Sequence changes in a minibinder against a Streptomyces DUF7736 protein

The target was a DUF7736 domain-containing protein from Streptomyces, possibly a single domain of it.

Target sequence: MTTRLFPLADVLSVTTRWTLTTNPSIAMEAVCAVLGHMTGQSVYLHQAPDIADACVPELIEQHPFLADLVLPDDRSDAVVMAWLAKAERVHGTEIEVTPINDWRYRDPIEDAADMAGVERVWVVRPDER

Starting binder: QKPIFDLEEYKEAALKAFKKYAKDFDAEEYEVFGVGEKYLFFKNPEKGELLALANPKPLEENQ

Predicted structure:
Amino acid sequence: MTTRLFPLADVLSVTTRWTLTTNPSIAMEAVCAVLGHMTGQSVYLHQAPDIADACVPELIEQHPFLADLVLPDDRSDAVVMAWLAKAERVHGTEIEVTPINDWRYRDPIEDAADMAGVERVWVVRPDER
Amino acid sequence: QKPIFDLEEYKEAALKAFKKYAKDFDAEEYEVFGVGEKYLFFKNPEKGELLALANPKPLEENQ
Repeated sequence: MTTRLFPLADVLSVTTRWTLTTNPSIAMEAVCAVLGHMTGQSVYLHQAPDIADACVPELIEQHPFLADLVLPDDRSDAVVMAWLAKAERVHGTEIEVTPINDWRYRDPIEDAADMAGVERVWVVRPDER
Repeated sequence: QKPIFDLEEYKEAALKAFKKYAKDFDAEEYEVFGVGEKYLFFKNPEKGELLALANPKPLEENQ
């Protein structure tokens, strides 16, 4: 069990489901890094909503102040940026995150097949030349 | 519903990789379904099939 520092903005992106990551061009990668650390598995985009739902209660247990950090109704960039800046002034720009105990692995191929409602899956391995 | 899990920004790169590496399959029949470390996932809604393209790093044509 290894505690790790993450940007508060990345963790808030998980808890609020809004793009708040430090580098918006890699927002999905940043969110999946938080989720991957908490679950011990590589997290795929199709898995991320359900995995985030499972991780949010644990994040709030580790840091109760996260429950109070709710995005304003006005989602304009200026309002959201000011809200985030205030949260960072109060709580710091980084937050410690500890993995969930006993996370049950979620296979990305099985999840994709179940969510898509299909039985046939083709696995293609590209030629690396 | 939630903006951070939007596939739209990945669609162009994923379809480019599909056309380059999944040549036995018709890209027009598939849509991007999932993205992650080892696989890109594509769904064929007409045939009810899923395709997992391994090693899903974005690839340039001249690599």

Every structure and outcome here came from a model's prediction of the interface, and none from a laboratory measurement.

1. G48K/A54Y had higher predicted affinity than the starting binder. In the binder's third strand, Gly48 had only grazed the target, whereas Lys48 formed backbone hydrogen bonds with target Glu119 and Arg120 and a salt bridge with Glu119. Tyr54 kept alanine's backbone pairing with target Val124 and its contact with Arg125. The extended strand pairing and complementary charges suggested a role for lysine, though neither change was tested alone. This mutant became the parent sequence, the basis for further changes until something improved on it.

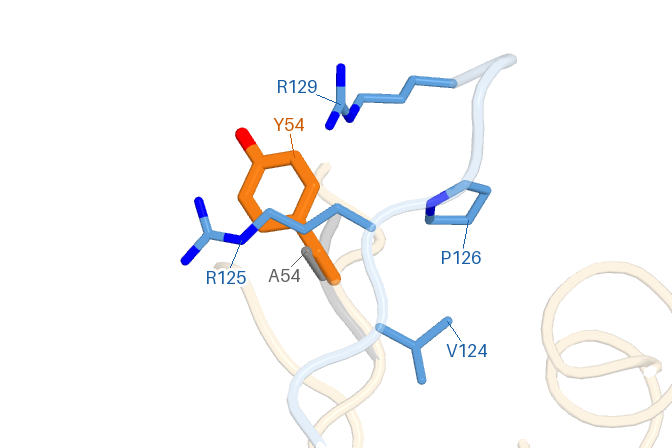
A54Y near target Val124, Arg125 and Pro126, with the old side chain in gray, the new one in orange and target residues in blue. Dashes in these pictures mark polar contacts in a single prediction; the text counts only contacts that most of the models share.

2. Q1N/K38D/L59W was predicted to be neutral, and the parent sequence stayed. Asn1, like glutamine, only brushed target Trp18, Thr19 and Asp77, while Trp59 made a faint new contact with target Glu29. Binder loop residue 38 bonded to target Tyr44 through its backbone, which may explain why reversing its charge was tolerated.

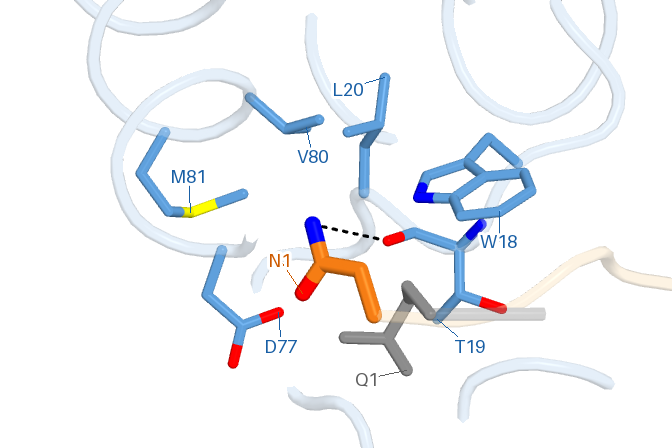
Q1N with target Trp18, Thr19 and Asp77.

3. Y21W/L50V was predicted to destabilize the complex and was discarded. In the binder's helix, Trp21 rested against target Pro126 as tyrosine had. In the third strand, Leu50 had lain among target Ala112, Ala113, Val118 and Val121, but the shorter valine lost Ala113 and the backbone bond to Arg120. Binder Phe33 also lost target Met115 and Ala116. This hydrophobic patch may need leucine's reach.

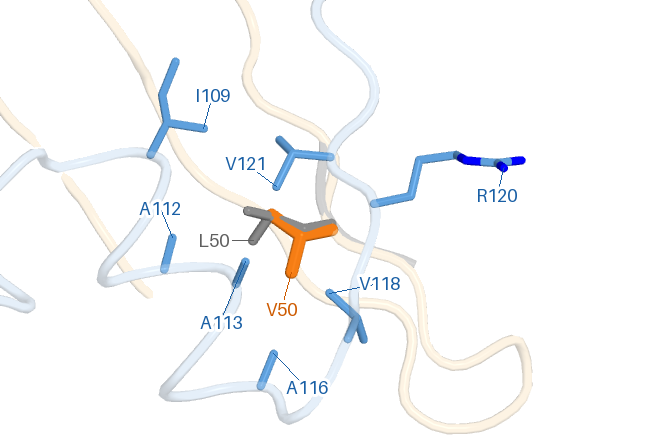
L50V among target Ala112, Ala113, Val118 and Val121.

4. I4A/D6E/K38D was more likely to bind, by the model. In the binder's N-terminal loop, Ala4 gave up isoleucine's contacts with target Thr19 and Val31 but still touched Arg17 and Trp18 and paired with the Arg17 backbone. Residue 6 remained peripheral, and Asp38 kept the backbone bond to target Tyr44. Binder Phe5 gained target Leu35, and binder Val35 gained side-chain contact with target Leu45. Perhaps the smaller residue 4 let its neighbor settle in, but no change was isolated. All three were carried into the new parent sequence.

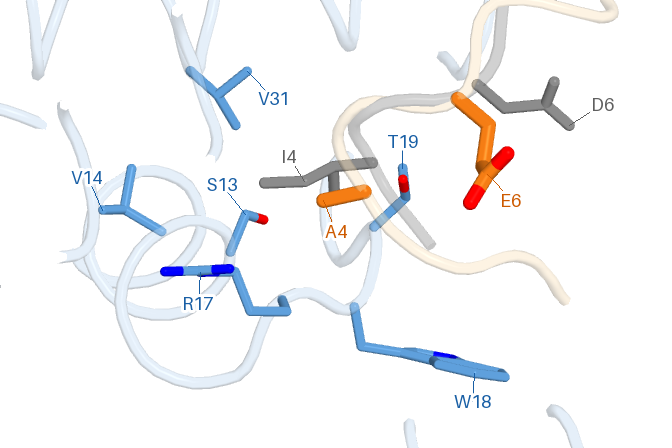
I4A and D6E with target Arg17, Trp18, Thr19 and Val31.

5. Q1N/Y30W/L59W left predicted affinity essentially unchanged, so it was not kept. Gln1 had leaned on target Trp18, and Asn1 added hydrogen bonds to Trp18, Asp77 and the Arg75 backbone. Binder residue 30 still only skimmed target Trp122, and residue 59 had no lasting contact. Polar bonds at an exposed terminus compete with water, which could be why these brought no evident benefit.

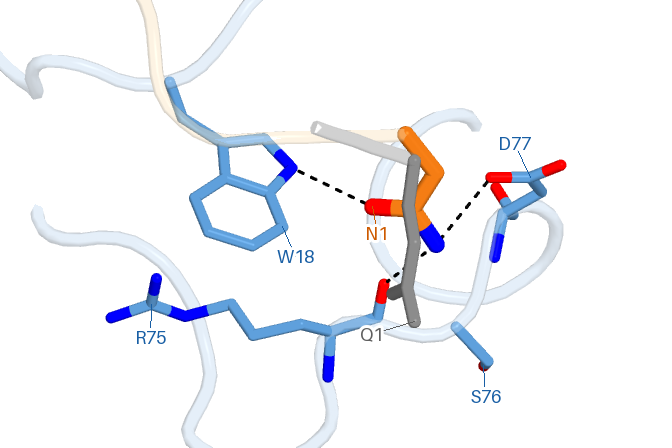
Q1N beside target Trp18, Arg75 and Asp77.

6. K2N/F33T/E49Y was inferior by the score and was dropped. Asn2 preserved the backbone pairing with target Thr19. Phe33, in the binder's first strand, had covered target His46, Ala112, Met115 and Ala116, whereas the small, polar threonine scarcely reached His46. Tyr49 still lay against target Arg120 and Trp122, but lacked glutamate's salt bridge to the former and hydrogen bond to the latter. Either loss could have mattered.

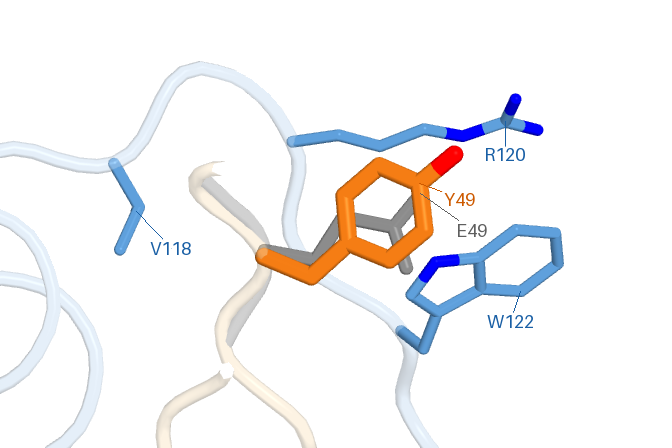
E49Y next to target Val118, Arg120 and Trp122.

7. For L7M/E9K/F33I, predicted affinity was lower, and the parent sequence was retained. Met7 touched target Leu45 as leucine had, and Lys9, in the binder's helix, turned a faint contact with target Pro24 into a hydrogen bond to its backbone. Ile33, however, kept only Ala112 of phenylalanine's target partners. Hydrophobicity alone seemed insufficient at a site suited to a broad ring.

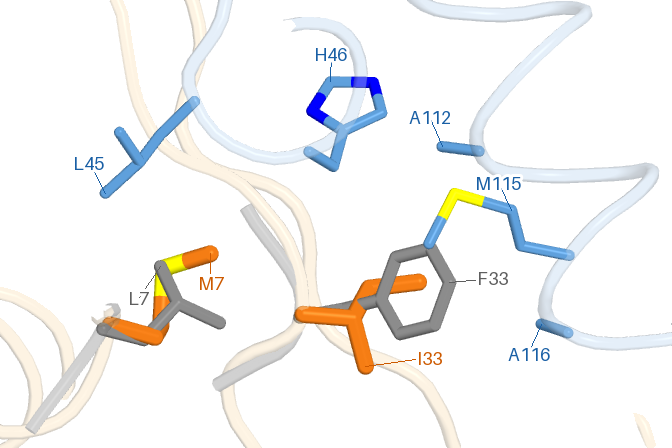
F33I and L7M with target Leu45, His46, Ala112, Met115 and Ala116.

8. F5Y/Y21I/A52K was far less likely to bind, by the model, and was rejected. No reliable placement emerged, so only the parent's contacts offered clues. Binder Phe5 had occupied a largely nonpolar pocket of target Arg17, Val31, Leu35, Leu45, Ala48, Pro49 and Ala52, where a hydroxyl might find no partner. The binder's own Ala52 had sat against target Ile109 within the paired strand, an awkward place for a long, charged lysine. Binder Tyr21's contact with target Pro126 was also at stake.

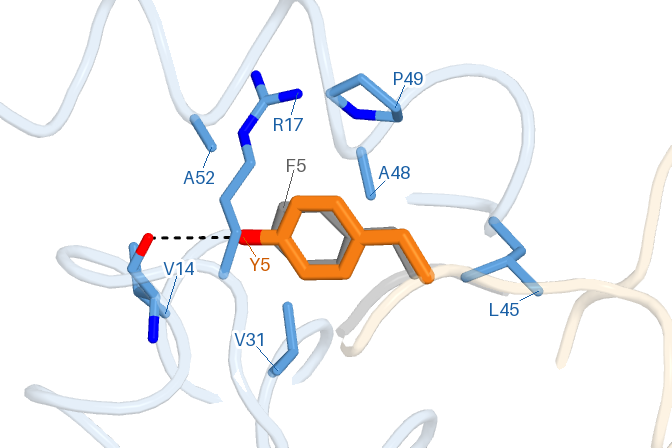
F5Y with target Arg17, Val31, Leu45, Ala48, Pro49 and Ala52.

9. F5I/G36A/L50I was predicted to be strongly deleterious and was set aside. The model could not position it with confidence. Isoleucine branches close to the backbone and may have fitted neither Phe5's pocket nor Leu50's patch. Binder Gly36, in a loop close to target Tyr44, may also have needed a conformation that alanine disfavors.

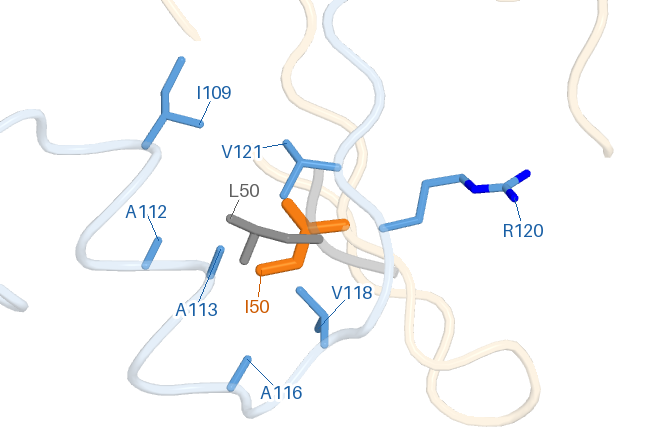
L50I with target Ala112, Ala113, Val118 and Val121.

10. Y10V/L50M was predicted to destabilize the complex, leaving the parent sequence in place. From the binder's helix, Tyr10 had contacted target Met28 and Leu45 and hydrogen-bonded to the Met28 backbone. Valine, shorter and without a hydroxyl, merely touched Met28. Met50 preserved the strand pairing but, like valine there earlier, missed target Ala113.

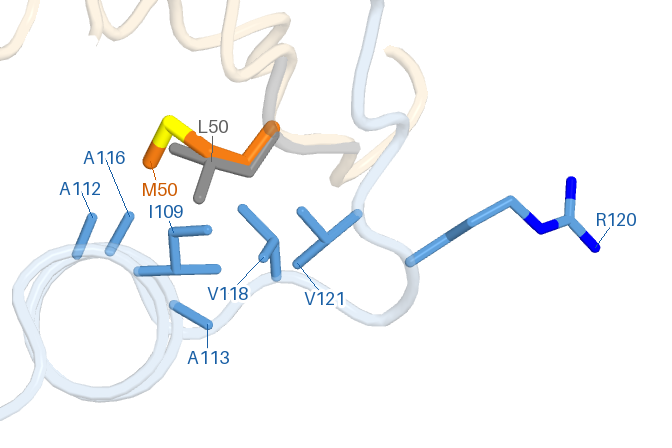
L50M amid target Ala112, Ala113, Val118 and Val121.

11. K2R/E37M scored level with the parent sequence and was not adopted. Arg2 kept the backbone pairing with target Thr19 and added further contact there. In the binder's loop, Met37 gave up glutamate's hydrogen bond to target Ser42. That bond was apparently dispensable, unless the two changes offset each other.

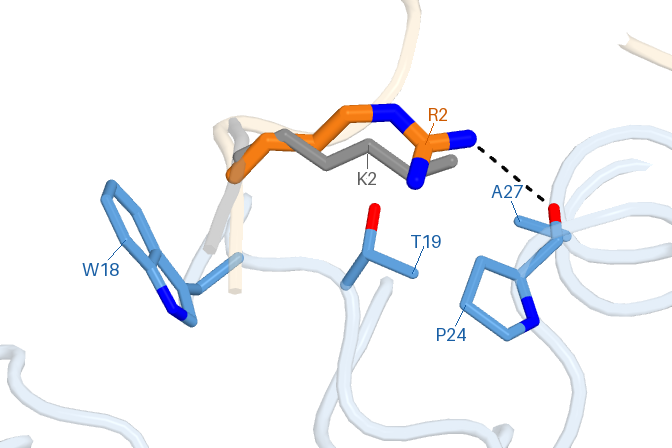
K2R alongside target Trp18, Thr19, Pro24 and Ala27.

12. Predicted affinity was much lower for F5Q/L7I/E37Y, which was discarded. The binder shifted on the target, and neither Gln5 nor Ile7 held a lasting contact. The binder's N-terminal segment also let go of target Arg17, Trp18 and Thr19, while Tyr37 lost the bond to target Ser42 and made only glancing contacts. A polar glutamine in place of the phenylalanine plausibly removed that segment's hydrophobic anchor.

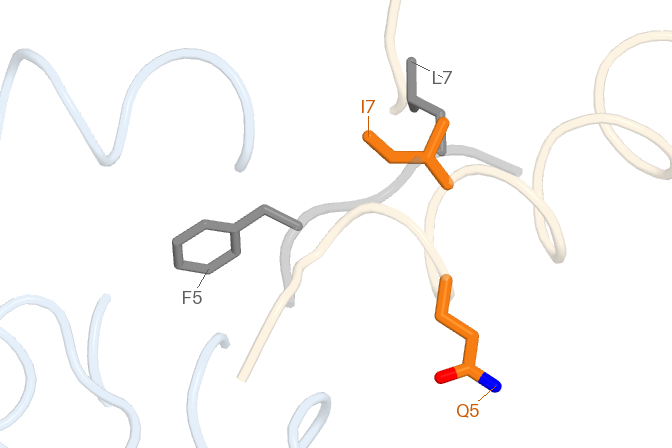
F5Q and L7I, with the parent binder overlaid on the mutant's pose and no target residue near enough to draw.

13. Y10E/F33V/E49N was markedly inferior by the score and went no further. Glu10 still touched target Met28 but lost tyrosine's hydrogen bond and its contact with Leu45. Val33 withdrew from target Ala112, Met115 and Ala116 and hardly met His46. The uncharged Asn49 stayed beside target Arg120 and Trp122 without glutamate's salt bridge or hydrogen bond. Weakening these separate sites together probably explained the size of the drop.

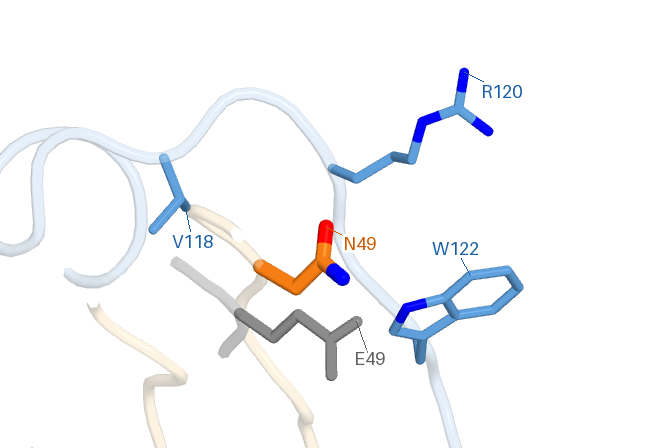
E49N near target Val118, Arg120 and Trp122.

14. V35F/G36E was predicted to destabilize the complex severely and was not kept. It yielded no dependable bound structure. In the parent sequence, Val35 of the first strand had nestled against target Met28 and Leu45 and paired with the Leu45 backbone, while Gly36 lay close to target Tyr44. Larger side chains may have crowded this close approach or distorted the binder's loop.

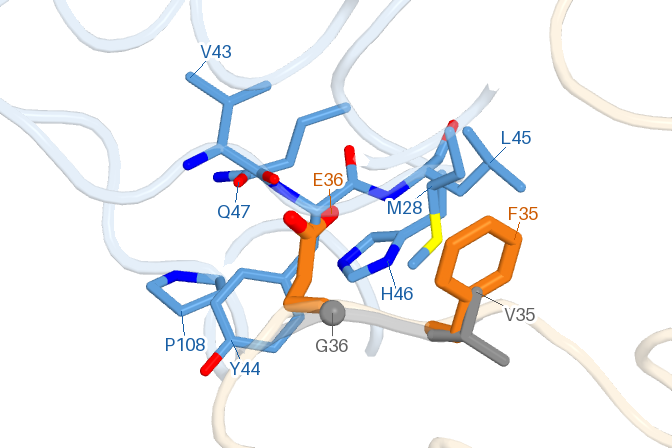
V35F and G36E, with the mutant overlaid on the parent's pose, near target Met28, Tyr44, Leu45 and His46.

15. E6D/Y30F was predicted to be neutral, and the parent sequence stood. Either acid at binder position 6 only grazed target Leu45, and Phe30 lost tyrosine's marginal contact with target Trp122. Both positions appeared to lie on the fringe of the interface.

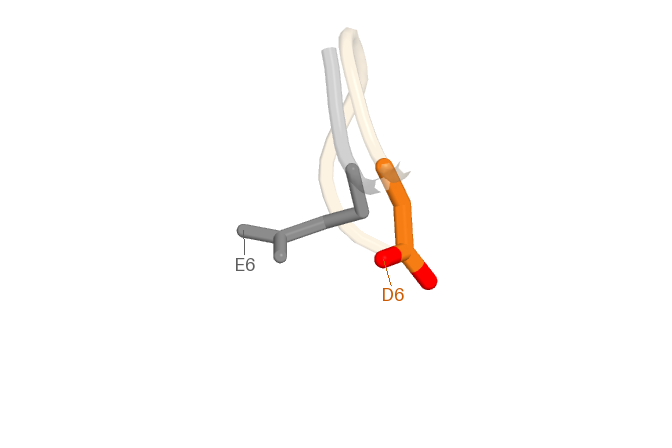
E6D, with no target residue near enough to draw.

16. By the model, L7A/Y10I/F33H was much less likely to bind, and it was dropped. Ala7, Ile10 and the unchanged binder Phe5 all lost target Leu45, and Ile10 also lacked tyrosine's bond to target Met28. His33 retained target Ala112, Met115 and Ala116 and hydrogen-bonded to the Ala112 backbone, though it lost His46. Stripping the hydrophobic cover from Leu45 was a plausible cause, with the more polar ring perhaps contributing.

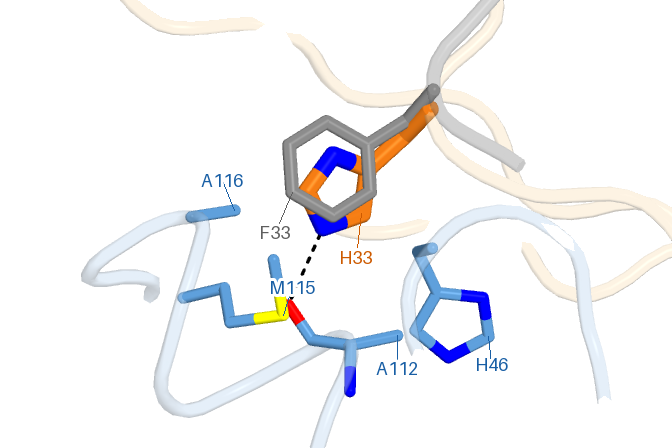
F33H with target His46, Ala112, Met115 and Ala116.

17. K48G/Y54A was predicted to be deleterious, so Lys48 and Tyr54 remained. This reversal of the first mutant removed the salt bridge to target Glu119 and the backbone bonds to Glu119 and Arg120, while Ala54 kept tyrosine's contacts with target Val124 and Arg125. Binder Leu50 and Ala52 lost target Val118 and Ile109, respectively. The contacts again pointed to lysine, but the result established only the pair's predicted value.

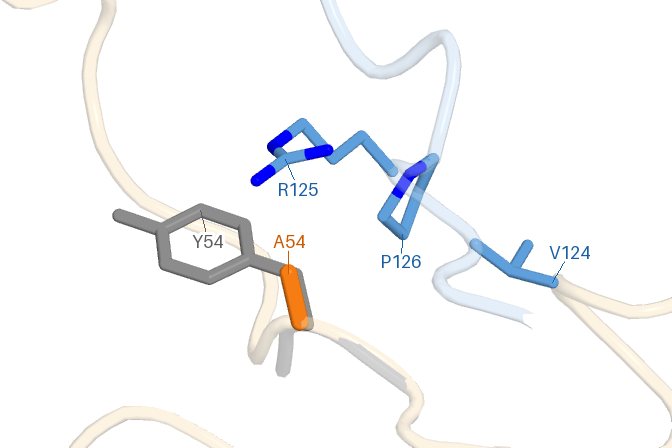
Y54A beside target Val124, Arg125 and Pro126.

18. F33I/L50Y/K57L had far lower predicted affinity and was rejected. Ile33 left target Ala112, Met115 and Ala116 and instead paired with the Leu45 backbone. Tyr50 kept its strand pairing but lost target Ala113 and spread to His46 and Met115, previously Phe33's partners. Binder Tyr10 and Val35 lost their side-chain contacts with target Leu45, and Leu57 lost a faint touch on target Glu29. Moving the aromatic ring between strands seemed to disturb the surrounding fit.

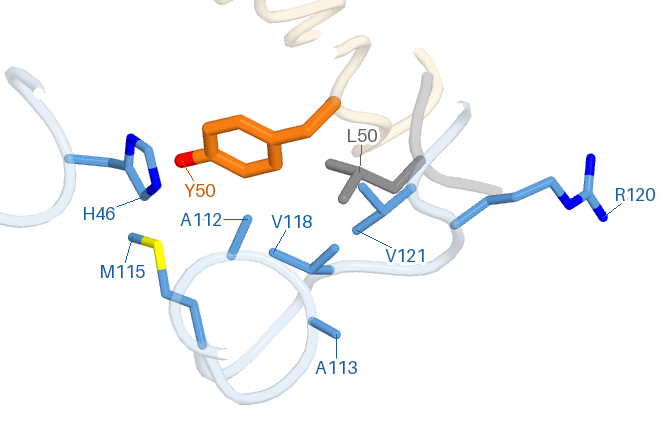
L50Y with target His46, Ala112, Ala113, Met115, Val118 and Val121.

The best design was the fourth mutant, which carried I4A/D6E/K38D/G48K/A54Y relative to the start. It was far superior to the starting binder by the score, and its interface was predicted with confidence.

Final binder: QKPAFELEEYKEAALKAFKKYAKDFDAEEYEVFGVGEDYLFFKNPEKKELLALYNPKPLEENQ

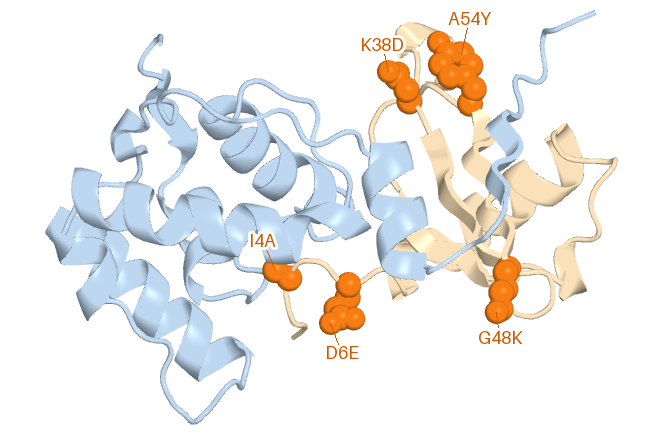
The whole final complex, with the target in pale blue, the binder in pale orange and side chains that differ from the start as orange spheres.

Because changes always came in groups, the preferences at single positions remained inferences. The predictions favored a binder whose third strand paired with target Glu119 through Val124, with Lys48 opposite target Glu119 and Glu49 opposite target Arg120. Along that strand they favored leucine at 50, a small residue at 52 and tyrosine at 54, the last only as tested alongside Lys48. Binder Phe33 supplied a broad nonpolar ring over target Ala112, Met115 and Ala116, while the untested binder Tyr39 and Phe41 covered target Tyr44 and Ile109.

On the other side of the interface, the predictions favored binder Phe5 in the pocket around target Val31 and Pro49, preceded by backbone pairing with target Arg17 and Thr19, for which alanine at 4 sufficed. They also favored binder Leu7, Tyr10 and Val35 around target Leu45, with the tyrosine bonding to target Met28 and glycine kept at binder position 36. Binder positions 1, 6, 30, 38 and 59 appeared tolerant. The predictions argued against small or polar replacements for the aromatic anchors, any tested substitute for Leu50, and added bulk or charge where the two backbones ran close together.